A cysteine on a strand of the target, the second of an adjacent pair, offers its backbone for hydrogen bonding while hydrophobic side chains and a short helix lie nearby. The target is immunity protein 35 of a polymorphic toxin system from Oxalobacteraceae, possibly a single domain of it, and the binder is a 117-residue nanobody. Every structure and outcome here is computed, and none has been measured.

Target sequence: MMISADAAQAMILQFCEGDTQSPRYVKHAIQCCILSERGDYWIIRANSEAYVVHGRSEHCYVGVNAFLLDVLSGKIETVVSGNRVSHYLQDKYDVRDAAGQAYVLEPAFERSDKAAVVRLRQTLACRLPHALALLSPEHRSWLTGQRRVMQWAQRELMANGVATEVMLRPGPGGALHIPEQIWHWDLLLAELKRLPGLV

Starting nanobody: QVQLQESGGGLVQPGGSLRLSCAASGFTFSGYSMRWYRQAPGEEREFVAFISLSGGYTNYADSVKGRFTISRDNGKNTLYLQMNSLKPEDTAVYFCVADDVYDPPSWGQGTQVTVSS

In silico complex, binder last:
Amino acid sequence: MMISADAAQAMILQFCEGDTQSPRYVKHAIQCCILSERGDYWIIRANSEAYVVHGRSEHCYVGVNAFLLDVLSGKIETVVSGNRVSHYLQDKYDVRDAAGQAYVLEPAFERSDKAAVVRLRQTLACRLPHALALLSPEHRSWLTGQRRVMQWAQRELMANGVATEVMLRPGPGGALHIPEQIWHWDLLLAELKRLPGLV
Amino acid sequence: QVQLQESGGGLVQPGGSLRLSCAASGFTFSGYSMRWYRQAPGEEREFVAFISLSGGYTNYADSVKGRFTISRDNGKNTLYLQMNSLKPEDTAVYFCVADDVYDPPSWGQGTQVTVSS
């Protein structure tokens, strides 16, 4: 049975406020309560009543963006400030949709595409046999990580003339894991130069 | 994308009344508490009124209590501010505000209210 919006709001207020007898007790109010697109979470924002209801900006707590409340179990997750709720949810869904598989970044061209092979060689500053090895079945799973990170890496590579595709595979194989802290081309290129076929 | 558009501002004599509207789109309006703010020239933005998601709870700045009434129609995705007994110090641009769980709070473009004697 799905937890109602009203029940979810009450649960989040209790979670934020704790014991009303505490000297640290601060009354809270709900800023928003909406259902996630897949209908599996209540997305709730709450803050001090002084801020939400009375407009006193000096009483606005920072550090928490939103709460996710599971509509069936009532389990509460906190989305910290600096993390978008949309990214948090999408990352959760990507893991669920993968069903134990890995997201990998693979080349989207064959060794017969000589112009693409030249672009790969130039981009990685590697020799022709090495570039061809990276197109082999043994080494064509280049990178692995969060789907968002793979999609970002795909866009960076395509902007540099190297066509790739984000695939789901039973496991990461020999793909090099990259985390979300890789956020611009120079860092991505440094990781790409660590690919097994290049060492 | 959250869209908020205020209307209903204008020039009014002291003691007069105006009703502001804020049309909302691009989000689930009924899932958000809403507020009105105002900003006079050279001043910081000032809280005016708050209304809960359902409309069952409201609150007002001391300067407008008893004169202003916030309301909402969740069926029309519209927020209202009924302003009575207007005073020259109520002259400001009025903004509606919604919190956005995915992004920073969204503001409308504002509507000018001028109370002149």

Numbering runs sequentially along each chain, without an antibody scheme. At the start, the binder's CDR1 pairs with the target strand spanning Ile30 to Ile34. CDR2 and the framework's Phe47 cover the target's Val52 to Gly55, while CDR3 reaches its Ile43, Arg45 and Arg84. Each variant changes one binder residue in the baseline, the best design so far.

## Position 31: serine

Replacing glycine 31 with serine, in CDR1, ranks far lower than the baseline. The glycine makes a main-chain hydrogen bond with the target's Cys33, whereas the variant has no reliable docked position. This pairing may depend on a backbone conformation that glycine adopts most easily.

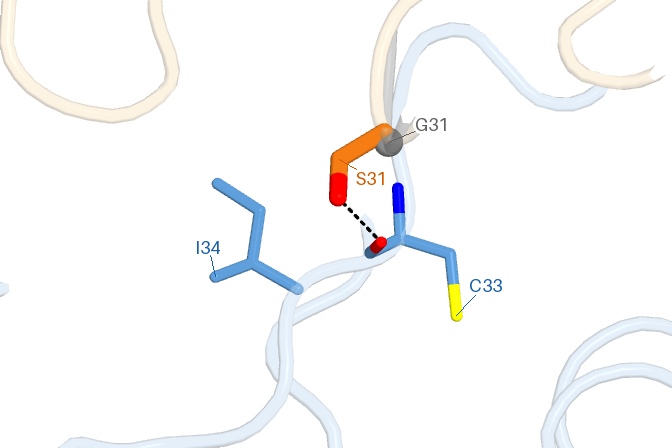
Glycine 31 to serine near the target's Cys33 and Ile34, with the old side chain gray, the new one orange and target residues blue. Dashes in these pictures mark polar contacts in a single prediction; the description keeps to bonds found in a majority of the models.

## Position 103: tryptophan

Aspartate 103 to tryptophan, in CDR3, is predicted to be neutral. The aspartate's salt bridge with the target's Arg84 disappears, the tryptophan finds no lasting partner, and the binder's Tyr102 leaves the target's Ile43. These contacts apparently contribute little, and the aspartate stays.

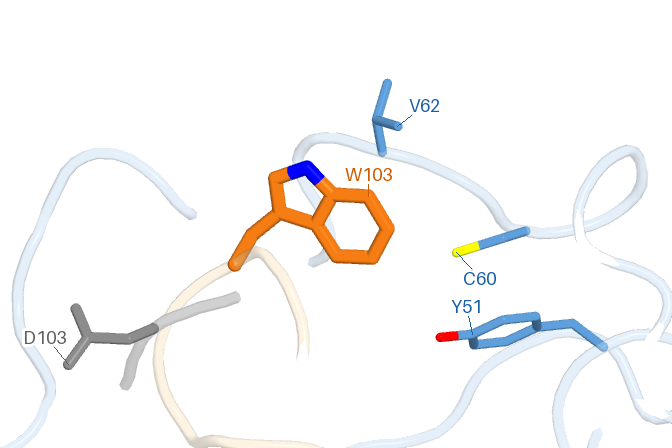
Aspartate 103 to tryptophan, with the old binder laid onto the new pose, and the target's Tyr51, Cys60 and Val62.

## Position 53: tyrosine

In CDR2, leucine 53 to tyrosine is predicted to be strongly deleterious. The leucine rests against the target's Ile30 and Cys33, but the tyrosine variant cannot be placed with confidence. A long, rigid ring probably suits this small hydrophobic patch poorly.

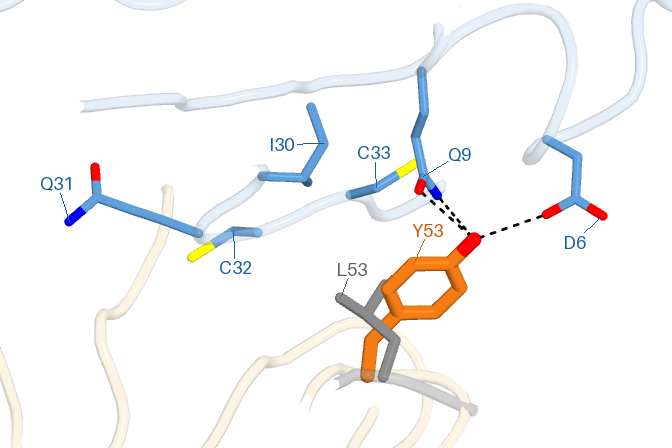
Leucine 53 to tyrosine beside the target's Gln9, Ile30 and Cys33.

## Position 33: glutamine

The variant with serine 33 changed to glutamine, in CDR1, ranks lower. The serine lies against the target's Gln31 and hydrogen-bonds to its backbone through both main chain and hydroxyl. With glutamine the binding mode becomes uncertain, perhaps because the longer side chain cannot make such a short-range bond.

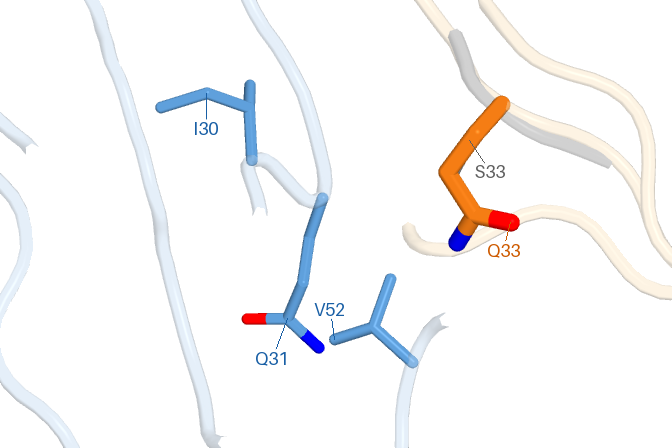
Serine 33 to glutamine with the target's Ile30, Gln31 and Val52.

## Position 100: threonine

Aspartate 100 to threonine, in CDR3, ranks higher. The aspartate only grazes the target's Arg45, while the threonine hydrogen-bonds to it through its own backbone. The β-branched side chain may help by settling the loop in a suitable shape. Thr100 enters the baseline.

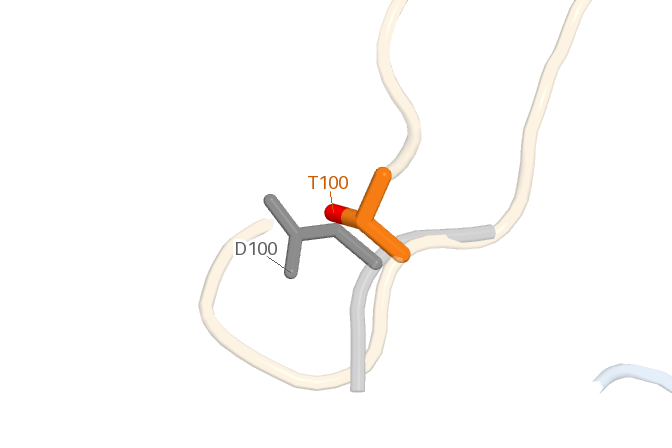
Aspartate 100 to threonine, with no target residue close enough to be drawn.

## Position 101: tryptophan

Next door, valine 101 to tryptophan ranks much lower. The valine nestles among the target's Cys32, Ile43 and Arg45, and with tryptophan no dependable arrangement of the complex emerges. The indole is likely too bulky for this recess.

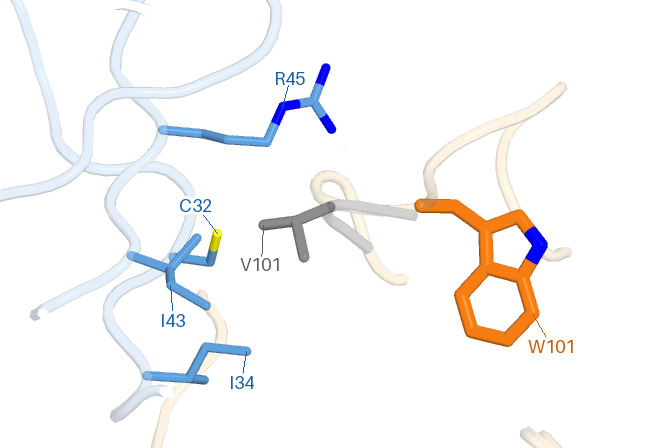
Valine 101 to tryptophan, with the variant laid onto the earlier design's pose, among the target's Cys32, Ile34, Ile43 and Arg45.

## Position 101: isoleucine

Valine 101 to isoleucine is predicted to be beneficial. The side chain keeps the target's Arg45 and trades Cys32 and Ile43 for Ile34 and Val85, while the binder's Tyr102 loses the target's Ser86. One extra carbon plausibly extends the hydrophobic reach without the crowding of a ring. Ile101 is carried forward.

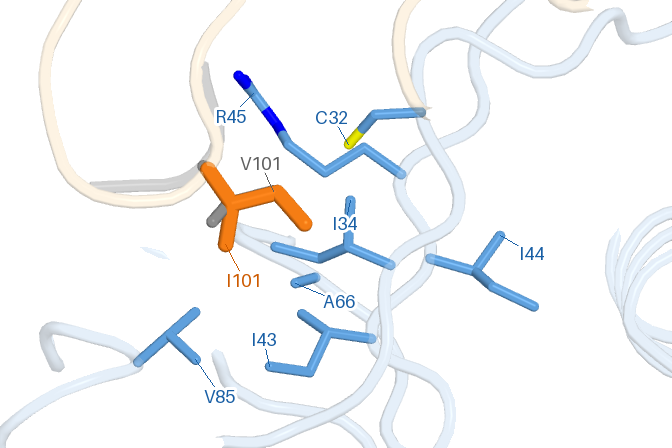
Valine 101 to isoleucine among the target's Cys32, Ile34, Ile43, Arg45 and Val85.

## Position 99: arginine

Changing aspartate 99 to arginine, also in CDR3, ranks far lower. The aspartate hydrogen-bonds to the target's Gln31, but the arginine variant has no trustworthy pose. A long, positively charged side chain may be hard to accommodate near the target's own Arg45.

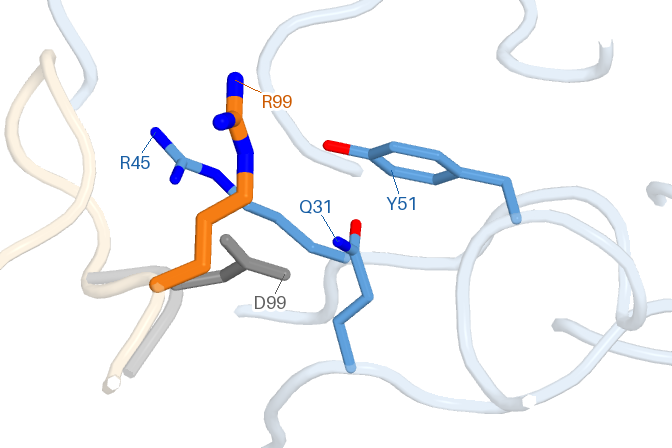
Aspartate 99 to arginine near the target's Gln31, Arg45 and Tyr51.

## Position 53: methionine

Leucine 53 to methionine is predicted to be strongly deleterious. Both residues lie against the target's Ile30, Cys32 and Cys33. Elsewhere, the binder's Asp99 gains a backbone hydrogen bond to the target's Arg45, and the binder's Ser33 loses its packing with the target's Gln31. These shifts do not readily explain so large a drop, though methionine's flexibility may carry a cost.

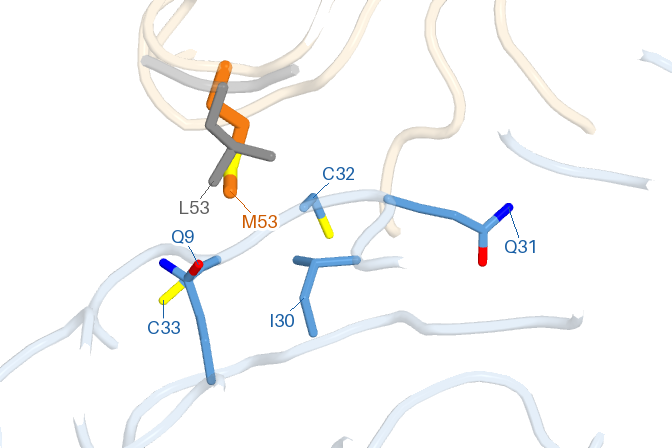
Leucine 53 to methionine against the target's Ile30, Cys32 and Cys33.

## Position 53: glutamate

With leucine 53 changed to glutamate, the design ranks far below the baseline. Leucine's fit against the target's Ile30 and the cysteine pair gives way to an uncertain placement of the binder. Burying a carboxylate on this nonpolar surface would probably cost hydration with little in return.

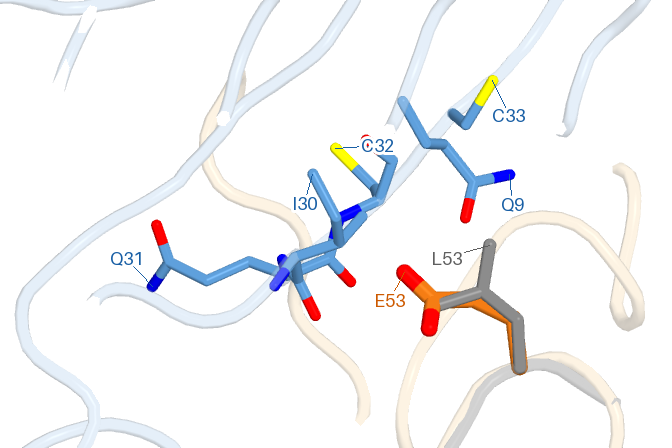
Leucine 53 to glutamate, with the variant laid onto the earlier design's pose, beside the target's Ile30, Cys32 and Cys33.

## Position 53: isoleucine

Leucine 53 to isoleucine ranks about level with the baseline. The isoleucine keeps the target's Ile30, Cys32 and Cys33, and the binder's Arg35 and Tyr37 gain hydrogen bonds to the target's Tyr51 and Gly55, respectively. The binder's Ser33 loses the same packing as with methionine, so that loss alone is unlikely to explain the methionine result. The position seems to prefer a compact, branched hydrocarbon, and leucine stays.

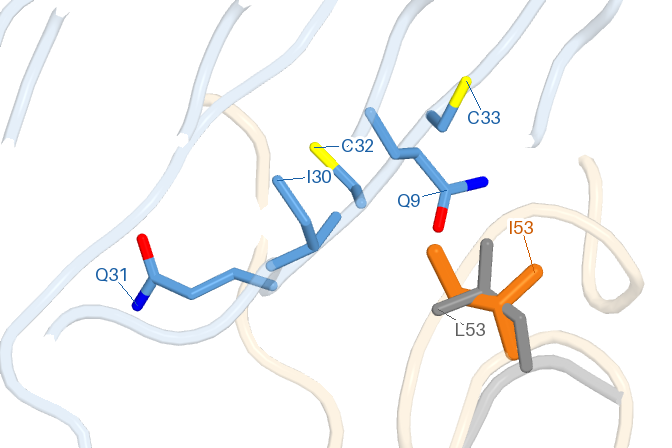
Leucine 53 to isoleucine against the target's Ile30, Cys32 and Cys33.

## Position 32: serine

Tyrosine 32 to serine, in CDR1, ranks higher. The tyrosine covers the target's Cys32 and Ile34, whereas the serine merely brushes Gln31 and Cys32. The binder's Thr28 now meets the target's Ile34, and the binder's Ile101 loses the target's Arg45 and Val85. The contacts do not account for the gain, although removing the ring may let CDR1 sit more comfortably along the strand. Ser32 joins the baseline.

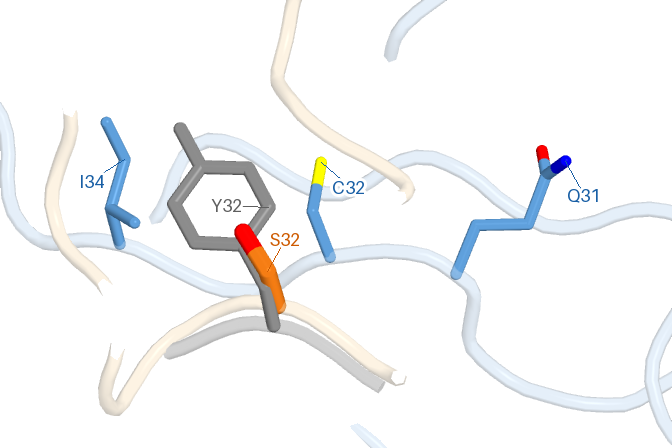
Tyrosine 32 to serine beside the target's Gln31, Cys32 and Ile34.

## Position 102: histidine

In CDR3, tyrosine 102 to histidine is predicted to be neutral. By now the tyrosine has no persistent partner on the target, and the histidine makes only a glancing contact with Arg45. The position appears peripheral, and the replacement is not kept.

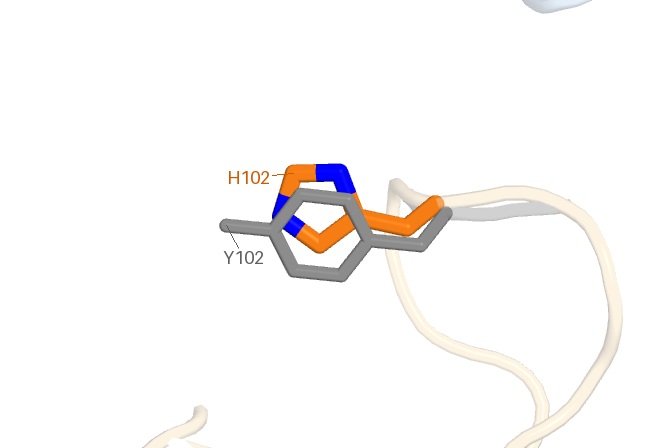
Tyrosine 102 to histidine, with no target residue near enough to be drawn.

## Position 103: glutamate

Aspartate 103 to glutamate leaves the ranking essentially unchanged. In this baseline the aspartate scarcely reaches the target's Arg45, while the longer glutamate lies against it and forms a salt bridge. Exposed ion pairs compete with water, which may be why neither gaining nor losing one matters here. Asp103 remains.

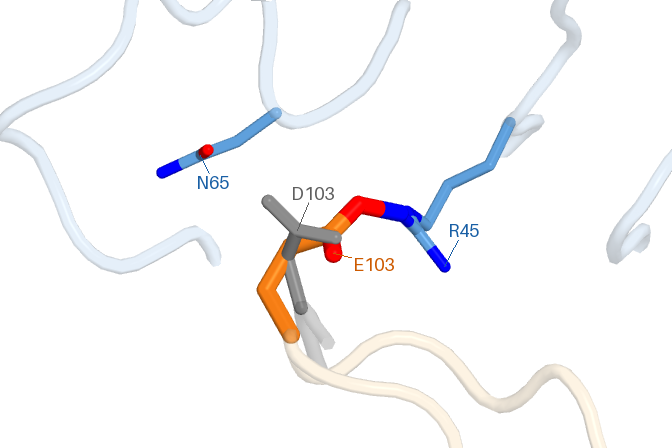
Aspartate 103 to glutamate with the target's Arg45 and Asn65.

## Position 99: histidine

The replacement of aspartate 99 with histidine is predicted to be neutral. The aspartate now simply rests against the target's Gln31, whereas the histidine also touches Tyr51 and Val52 and hydrogen-bonds to Gln31 and the Val52 backbone. However, the binder's Phe47 loses the target's Gly55, and the binder's Asn59 loses its bond to the target's Val53 backbone. Gains and losses seem to cancel, and the aspartate is retained.

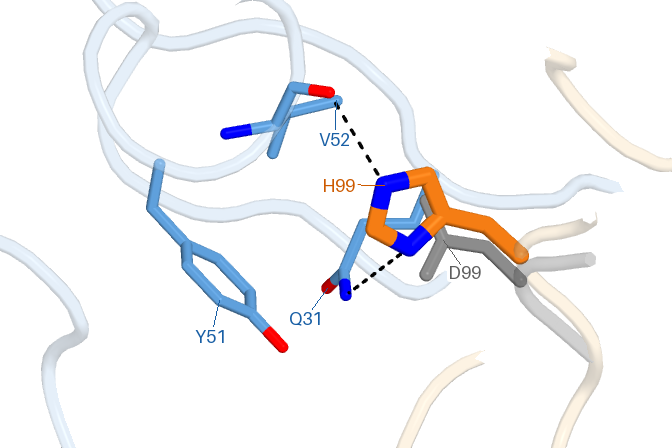
Aspartate 99 to histidine among the target's Gln31, Tyr51 and Val52.

## Position 31: tyrosine

Glycine 31 to tyrosine ranks much lower. The main-chain bond to the target's Cys33 survives, the tyrosine adds packing against Cys33 and Ile34, and the binder's Arg35 bonds to the target's Val52 backbone. Yet the binder's Thr28, Phe47 and Tyr57 lose the target's Ile34, Gly55 and Val53, respectively. Taken with the serine result, this suggests that even a small side chain here disturbs how the nanobody sits.

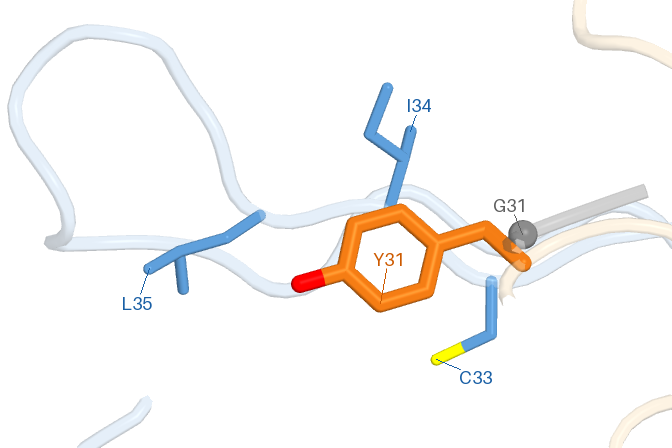
Glycine 31 to tyrosine beside the target's Cys33, Ile34 and Leu35.

## What the predictions favor

The best design combines tyrosine 32 to serine, aspartate 100 to threonine and valine 101 to isoleucine. It ranks far higher than the start, and its interface is modelled with moderate confidence.

Final nanobody: QVQLQESGGGLVQPGGSLRLSCAASGFTFSGSSMRWYRQAPGEEREFVAFISLSGGYTNYADSVKGRFTISRDNGKNTLYLQMNSLKPEDTAVYFCVADTIYDPPSWGQGTQVTVSS

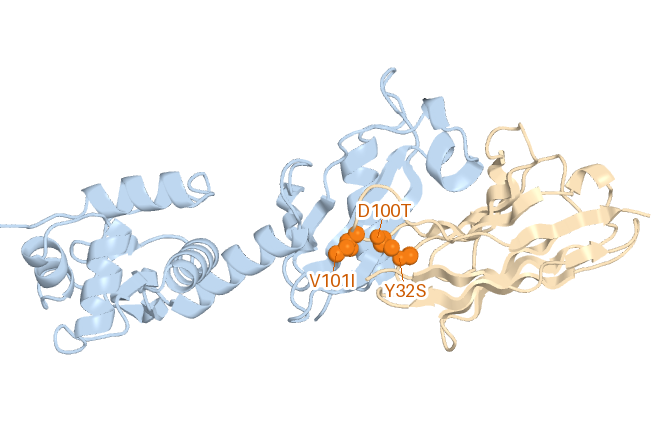
The final complex, with the target pale blue, the binder pale orange and the side chains that differ from the start as orange spheres.

The predictions favor a binder that pairs closely with the target's strand, using glycine at 31 opposite Cys33 and serine at 33 opposite Gln31, with a small residue between them. Binder position 53 wants leucine or isoleucine against the target's Ile30 and Cys33. In CDR3, threonine is preferred to aspartate at 100, and isoleucine at 101 joins Thr28 against the target's Ile34. The binder's Phe47, Phe50, Tyr57 and Asn59, never varied, supply aromatic packing and hydrogen bonds around the target's Val53.

Binder position 99 accepts aspartate or histidine, while 102 and 103 tolerate the changes tried without gaining from them. The replacements to avoid, on these predictions, are added side chains at 31, glutamine at 33, aromatic, flexible or charged residues at 53, arginine at 99 and tryptophan at 101.